# Mutating a nanobody against a Parabacteroides S24 family peptidase

The starting design is a nanobody that sits against the strands and neighbouring loops of an S24 family peptidase from Parabacteroides, using all three CDR loops and part of its framework. All structures and binding effects here come from computation rather than measurement.

Target sequence, possibly a single domain: MKTNFEDIREAGYCYAAFRVVGDSMDNGLRDSFEDGDKLLVLPVSIEELKEGQSGFWVLEVGSSILFKQITKYDRGSETIVCHSLNPNYKDISVSVGQINKAYRVVQRRSKHTLYPAYEDI

Starting nanobody: QVQLQESGGGLVQAGGSLRLSCAASGSVSSRSIMGWYRQAPGKQREFVAISSSRFIEYAGSVKGRFTISRDNAKNTVYLQMNSLEPEDTAVYYCNVVVDFVPYWGQGTQVTVSA

In silico complex, binder last:
Amino acid sequence: MKTNFEDIREAGYCYAAFRVVGDSMDNGLRDSFEDGDKLLVLPVSIEELKEGQSGFWVLEVGSSILFKQITKYDRGSETIVCHSLNPNYKDISVSVGQINKAYRVVQRRSKHTLYPAYEDI
Amino acid sequence: QVQLQESGGGLVQAGGSLRLSCAASGSVSSRSIMGWYRQAPGKQREFVAISSSRFIEYAGSVKGRFTISRDNAKNTVYLQMNSLEPEDTAVYYCNVVVDFVPYWGQGTQVTVSA
């Protein structure tokens, strides 16, 4: 299930935007992500995903959209470990071969922003 | 608002090098995301390189040949392009993203002859 795609005001597929759904990346701290937060993301090839094994990512896996922190890449099995910031959620392993599209999270805008504010990630 | 001014494009033979510069003015900080994109005739604008305070990312086709860097005191981003190939021929655009809004420069032409 995709979140909303915000307008990218330039031609081409330079950036995408996603809205956070659910609480899997919410650990109650200001540095985590709440339901309704907006993410600006950069499309990245699967090969660059393998090289950028840490950080926050949006992944298309089959028909699902995942927002996770990647903590580990295992070259032998070609799997990544996806971590949820909410401790109530277990880590999951995803085969790189199952990933259709990968996006590195580059900015976050909190849903609580009464004042325009964003944070580079 | 943000204004961007690119420079450094030109004509070069294959195997050669060029260095692009992009000076940013307006609401830009050392933490702003800055990058380079390019558009070849008849093609869509494509990602080349991006620099943030936390990471640098390259398109696979340019990795190892191109280097992005920045001078935060001047709010200027650079793209050092080495081992240029005819396929690198394009208009190169500077990009800054502020609060989910991408801003673009006017572009600078890079032409790589065989």

Numbering runs sequentially along each chain, not by an antibody scheme. The nanobody's CDR3 lies across the target's Tyr15, Leu40 and Gln107 to Arg109, while CDR1 and CDR2 reach Arg104, Val106 and the target's final residues. The framework meets the target's Cys14, Tyr15, Leu42, Glu48 and Glu51.

Each candidate mutates the nanobody and is compared with the working design, the best one so far.

## Glutamate 57 to leucine, asparagine 95 to aspartate

Q: In CDR2, Glu57 touches the target's Val44 and forms a salt bridge with Arg104, but lies near the like-charged Glu48. In CDR3, Asn95 hydrogen-bonds to the target's Tyr15. How does this candidate fare?

A: It outperforms the start in silico and becomes the working design. Leu57 rests against Arg104, and Asp95 keeps the hydrogen bond. Relieving repulsion may help, as may a charged acceptor for the tyrosine hydroxyl, but the two effects cannot be separated.

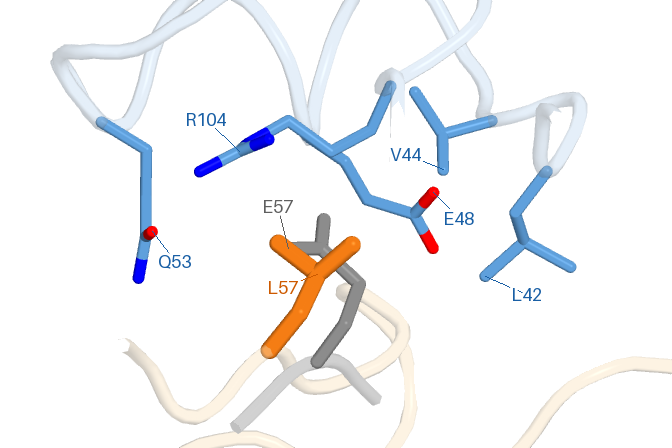
Glutamate 57 to leucine near the target's Val44, Glu48 and Arg104, with the old side chain gray, the new one orange and target residues blue. Each close-up shows one of several predicted models, with close polar atoms joined by dashes; the text follows the consensus of the predictions, so the two can differ.

## Phenylalanine 55 to valine, aspartate 95 to serine

Q: Phe55 in CDR2 covers the target's Arg104 and Val106, and Asp95 bonds to Tyr15. What do smaller side chains do?

A: Predicted binding is weaker. Val55 only grazes Arg104 and Ile121, and Ser95 loses the hydrogen bond. Either may be too short for its partners.

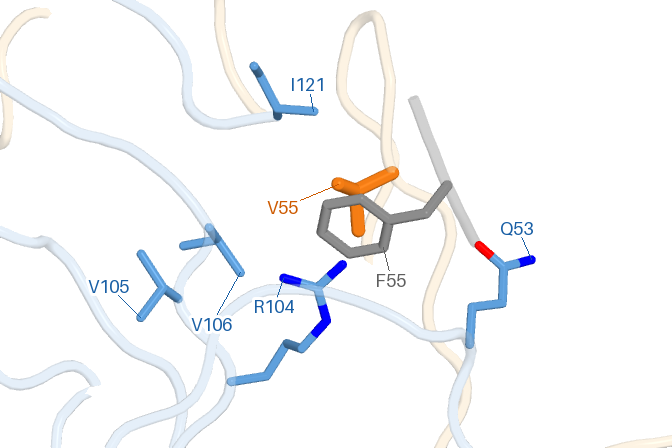
Phenylalanine 55 to valine beside the target's Arg104, Val106 and Ile121.

## Phenylalanine 100 to aspartate

Q: Phe100 in CDR3 nestles among the target's Lys38 to Leu40 and Gln107 to Arg109, with a backbone hydrogen bond to Gln107. Does aspartate suit these partly basic surroundings?

A: The predicted loss is large, and no reliable bound arrangement emerges. The pocket probably needs nonpolar bulk against its leucines and the carbon stems of its basic residues.

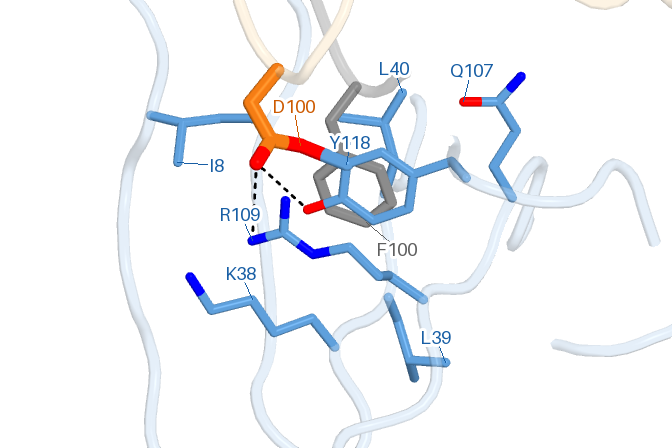
Phenylalanine 100 to aspartate among the target's Lys38, Leu40, Gln107 and Arg109.

## Isoleucine 56 to alanine

Q: Ile56 in CDR2 makes no lasting contact with the target. Does trimming it matter?

A: Predicted binding is essentially unchanged. Ala56 is also out of contact, which likely explains the tolerance. The mutation is not kept.

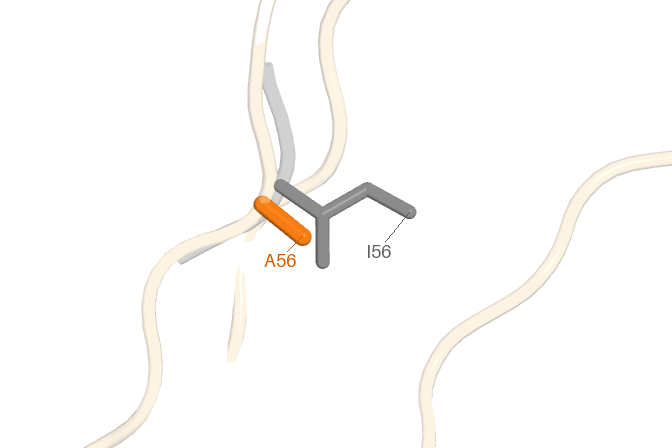
Isoleucine 56 to alanine, with no target residue close enough to draw.

## Proline 102 to serine

Q: Pro102 in CDR3 leans on the target's Tyr15. What happens with serine there?

A: The mutation is predicted to impair binding. Ser102 has no persistent target contact, and losing proline may also loosen the loop.

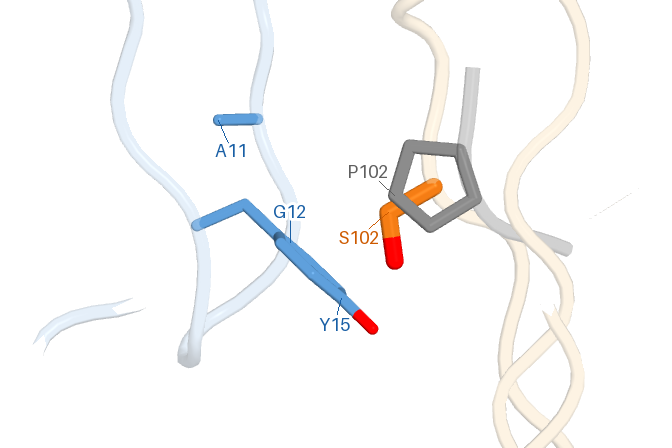
Proline 102 to serine near the target's Ala11, Gly12 and Tyr15.

## Arginine 31 to histidine, alanine 59 to serine

Q: Arg31 in CDR1 brushes the target's Asp120, and Ala59 in CDR2 brushes Glu48. What comes of replacing both?

A: The candidate ties in silico and is set aside. Both new residues remain at the fringe of the interface.

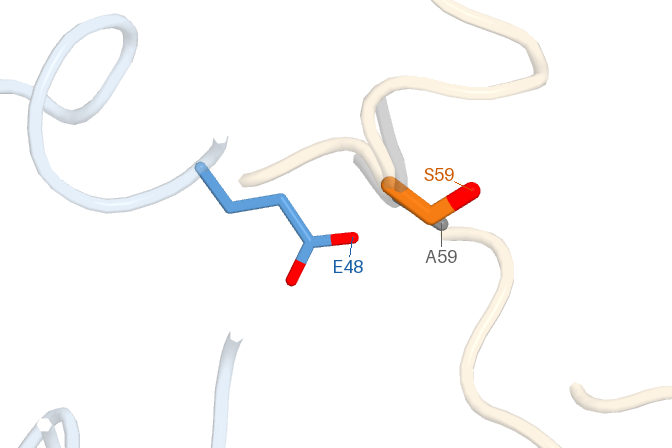
Alanine 59 to serine near the target's Glu48.

## Aspartate 99 to asparagine

Q: Asp99 in CDR3 forms a salt bridge with the target's Arg109 and touches Tyr118. What does removing its charge do?

A: It brings a predicted gain, and Asn99 enters the working design. The salt bridge disappears, but the Tyr118 contact stays and Phe100 now reaches that ring too. A neutral amide may be easier to shield from water, though the contacts do not fully explain the gain.

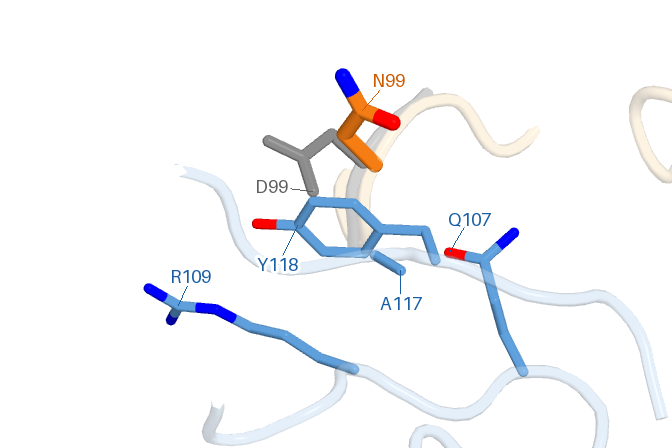
Aspartate 99 to asparagine beside the target's Arg109 and Tyr118.

## Tyrosine 58 to phenylalanine

Q: Tyr58 in CDR2 only skims the target's Glu48. Does its hydroxyl matter?

A: Predicted binding holds level. Phe58 is just as marginal, suggesting that the hydroxyl adds little, and Tyr58 stays.

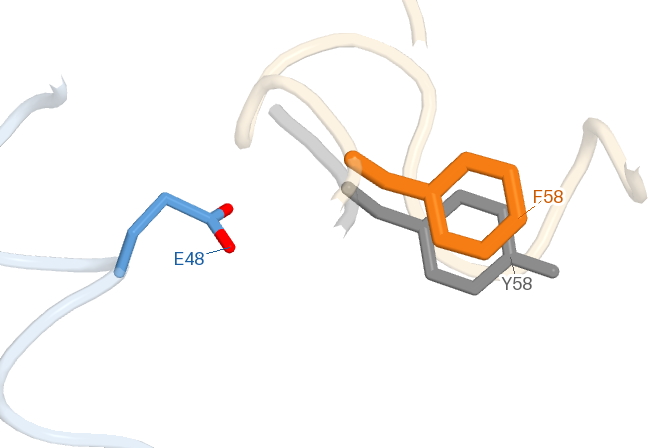
Tyrosine 58 to phenylalanine near the target's Glu48.

## Phenylalanine 100 to tyrosine

Q: Phe100 fills the pocket between the target's Lys38 to Leu40, Gln107 to Arg109 and Tyr118. What does an added hydroxyl do?

A: The candidate underperforms in silico. Tyr100 hydrogen-bonds to the Leu39 backbone but stops packing against Gln107, Arg108 and Tyr118. Accommodating the polar tip may shift the ring from its better seat.

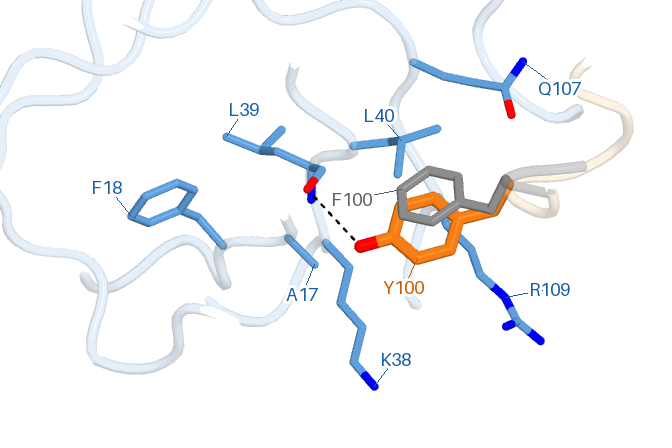
Phenylalanine 100 to tyrosine among the target's Lys38, Leu39, Leu40 and Arg109.

## Aspartate 95 to glutamate

Q: Asp95 hydrogen-bonds to the target's Tyr15. How does a longer acid compare?

A: Predicted binding is much weaker. Glu95 still bonds to Tyr15 and also presses against it, but framework contacts with the target's Cys14 and Glu48 vanish. The extra carbon may push the framework away.

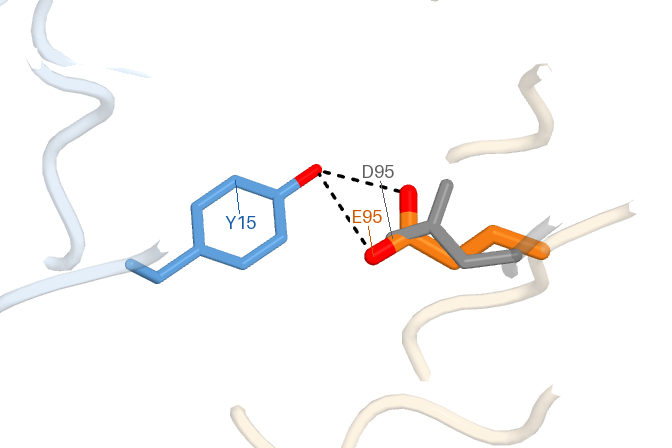
Aspartate 95 to glutamate beside the target's Tyr15.

## Asparagine 99 to aspartate, proline 102 to phenylalanine

Q: Asn99 touches the target's Tyr118, and Pro102 touches Ala11 and Tyr15. What follows from restoring the acid and adding an aromatic ring?

A: The result is a large predicted loss. Asp99 regains the Arg109 salt bridge and Phe102 also reaches Leu40, yet contacts with Cys14, Glu48 and Arg104 are lost. Undoing the earlier gain probably contributes, and the bulky ring may displace the nanobody.

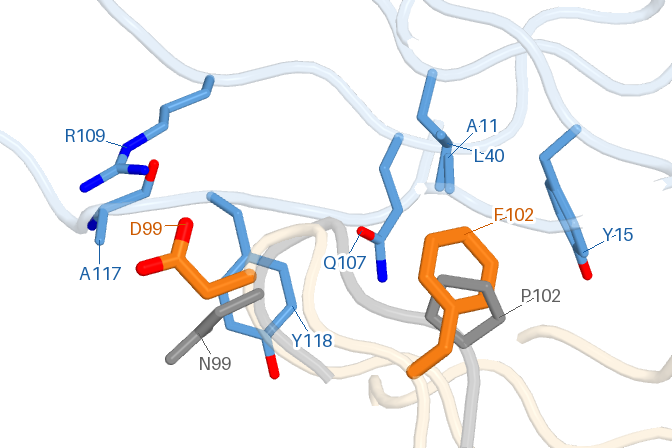
Asparagine 99 to aspartate and proline 102 to phenylalanine near the target's Tyr15, Leu40, Arg109 and Tyr118.

## Alanine 59 to histidine, phenylalanine 100 to glutamine

Q: Ala59 sits at the edge of the target's Glu48, while Phe100 occupies the pocket by Leu40. How do two polar replacements fare?

A: They underperform by a wide margin in silico. His59 stays peripheral. Gln100 hydrogen-bonds to the backbones of Lys38 and Gln107 but packs less widely. Losing the nonpolar ring is the likelier cause, although this pair cannot establish that.

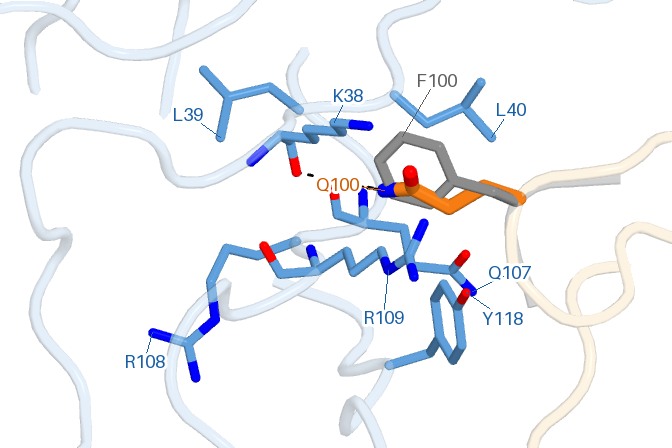
Phenylalanine 100 to glutamine among the target's Lys38, Leu40, Gln107 and Arg109.

## Arginine 54 to serine, isoleucine 56 to threonine

Q: In CDR2, Arg54 lies against the target's Ile121, and Ile56 has no stable partner. What do small hydroxyl side chains change?

A: The prediction hardly moves, and neither is kept. Ser54 hydrogen-bonds to the Ile121 backbone, perhaps offsetting the lost packing, while Thr56 stays clear of the target.

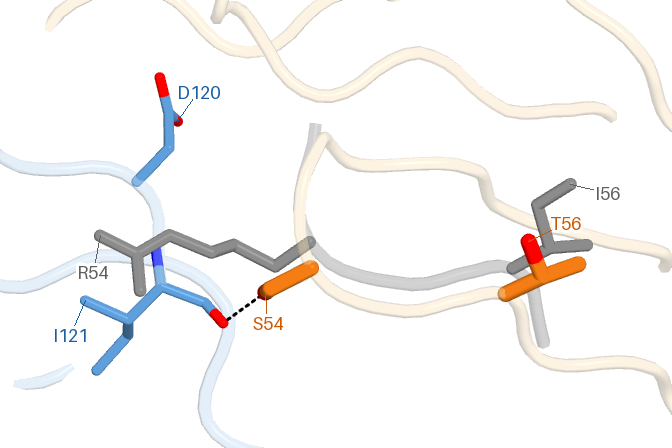
Arginine 54 to serine and isoleucine 56 to threonine, with the target's Asp120 and Ile121.

## Leucine 57 to methionine, phenylalanine 100 to leucine

Q: Leu57 rests on the target's Arg104, and Phe100 sits in the Leu40 pocket. How do other hydrophobic residues compare?

A: They perform about equally in silico and are not adopted. Met57 adds contact with the target's Trp57. Leu100 keeps Lys38, Gln107 and Arg109 but loses the rest of the pocket. Nonpolar character may matter more than aromaticity, unless Met57 masks a loss.

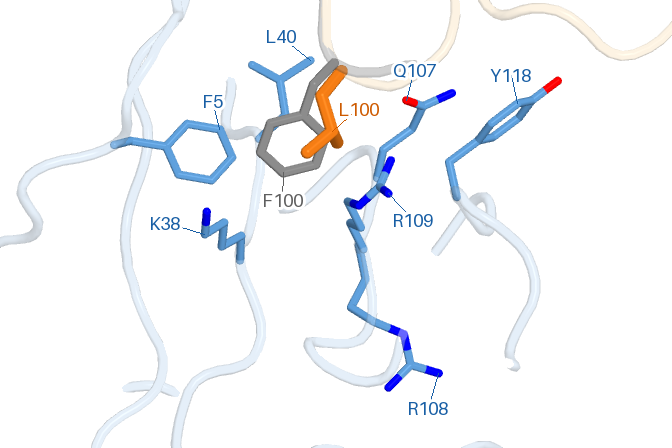
Phenylalanine 100 to leucine among the target's Lys38, Leu40, Gln107 and Arg109.

## Isoleucine 33 to tyrosine, aspartate 95 to valine

Q: Ile33 in CDR1 contacts the target's Val106 and Asp120, and Asp95 bonds to Tyr15. What happens when both change?

A: Predicted binding is far weaker, with no dependable model of the complex. Tyrosine may crowd its site, and valine's side chain cannot hydrogen-bond. Either could be responsible.

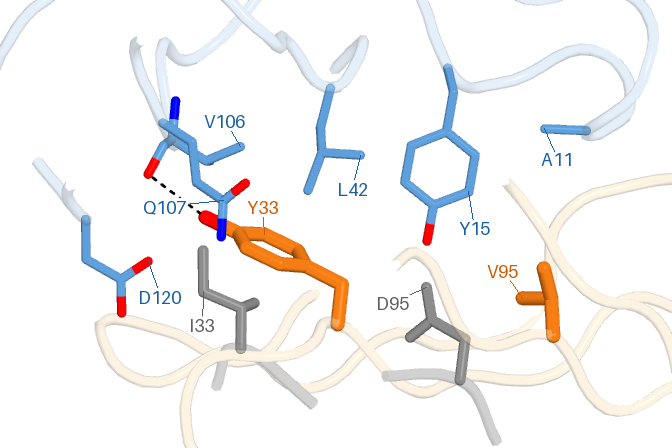
Isoleucine 33 to tyrosine and aspartate 95 to valine near the target's Tyr15, Val106 and Asp120.

## Alanine 59 to asparagine

Q: Ala59 makes glancing contact with the target's Glu48. What does an amide do here?

A: There is no real predicted change, so Ala59 stays. Asn59 hydrogen-bonds to Glu48, but at the rim this may merely replace a bond to water.

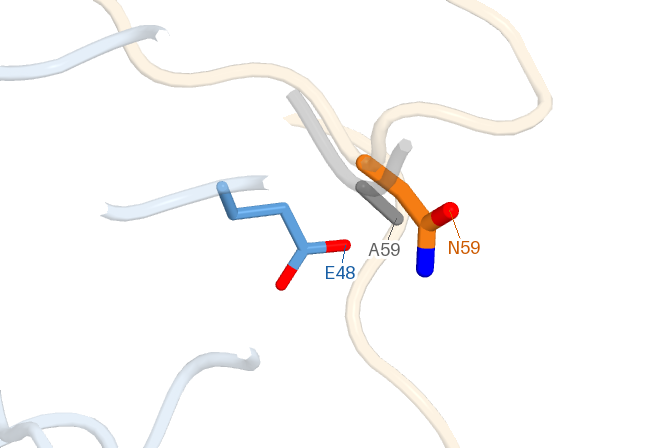
Alanine 59 to asparagine beside the target's Glu48.

## Phenylalanine 55 to methionine

Q: In the working design, Phe55 lies on the target's Arg104. How does a flexible side chain compare?

A: The candidate is about even in silico and is not carried forward. Met55 spans Arg104 and Val106, so a long nonpolar chain seems able to substitute for the ring.

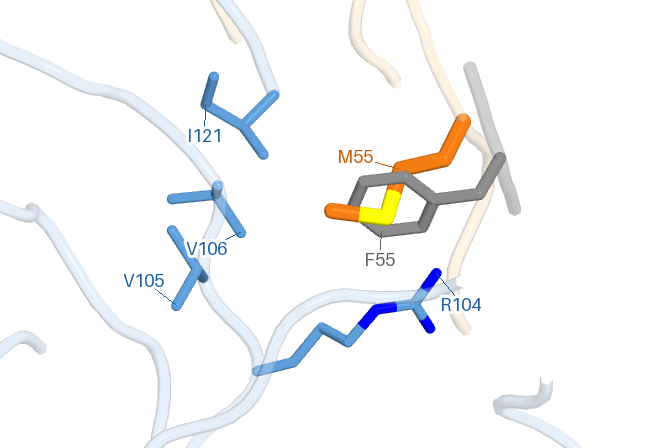
Phenylalanine 55 to methionine beside the target's Arg104 and Val106.

## Phenylalanine 55 to aspartate, aspartate 95 to tyrosine

Q: Phe55 contacts the target's Arg104, and Asp95 bonds to Tyr15. What about an acid by the arginine and a ring by the tyrosine?

A: The pair is predicted to impair binding severely, leaving no trustworthy placement. Asp55 gives up nonpolar surface, and Tyr95 is probably oversized where even glutamate fares poorly. Their separate effects are unknown.

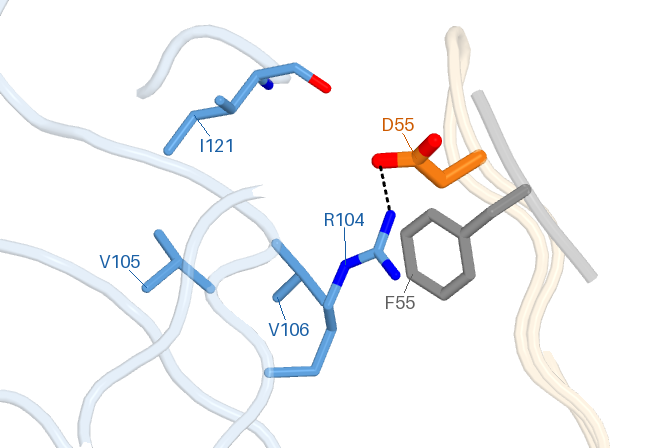
Phenylalanine 55 to aspartate near the target's Arg104 and Val106.

## Arginine 31 to serine, serine 52 to threonine

Q: Arg31 brushes the target's Asp120, while Ser52 in CDR2 has no consistent contact. How does this candidate fare?

A: Predicted binding is stronger, and both mutations are kept. Each new residue only grazes Asp120, but the nanobody's Ser53 now hydrogen-bonds to it and Arg54 packs against it. CDR2 may settle more closely, although those contacts also appear in candidates without a predicted gain, so the cause is uncertain.

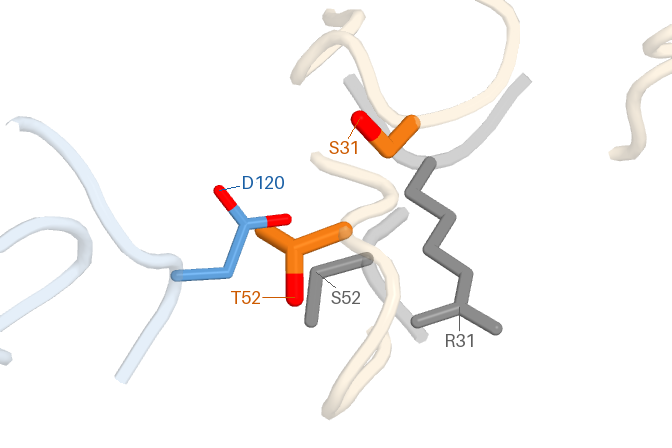
Arginine 31 to serine and serine 52 to threonine near the target's Asp120.

## The final design and what this target wants

The best design overall carries Ser31, Thr52, Leu57, Asp95 and Asn99. It far outperforms the start in silico, with a confidently modelled interface.

Final nanobody: QVQLQESGGGLVQAGGSLRLSCAASGSVSSSSIMGWYRQAPGKQREFVAISTSRFILYAGSVKGRFTISRDNAKNTVYLQMNSLEPEDTAVYYCDVVVNFVPYWGQGTQVTVSA

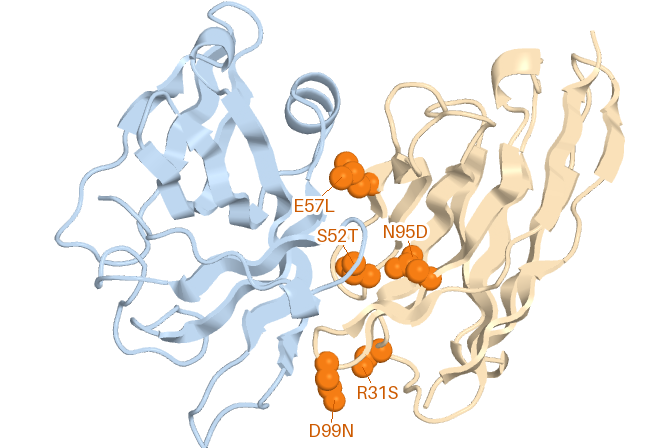
The final complex, with the target pale blue, the nanobody pale orange and side chains that differ from the start as orange spheres.

The predictions favor a nonpolar side chain at nanobody position 100, phenylalanine or possibly leucine, in the pocket by the target's Leu40 and Gln107. Around the target's Tyr15, they favor a short hydrogen-bond acceptor at 95 and proline at 102. They prefer neutral asparagine to aspartate at 99, and accept phenylalanine or methionine at 55 over the target's Arg104 and Val106. Leu57, Ser31 and Thr52 are supported only as members of pairs, while positions 54, 56, 58 and 59 tolerate some change.

The predictions argue against polar groups at 100, longer side chains at 95 and, less certainly, short ones at 55 or bulk at 33 and 102. On this modelled surface, an extra hydrogen bond or salt bridge does not make up for disturbed packing.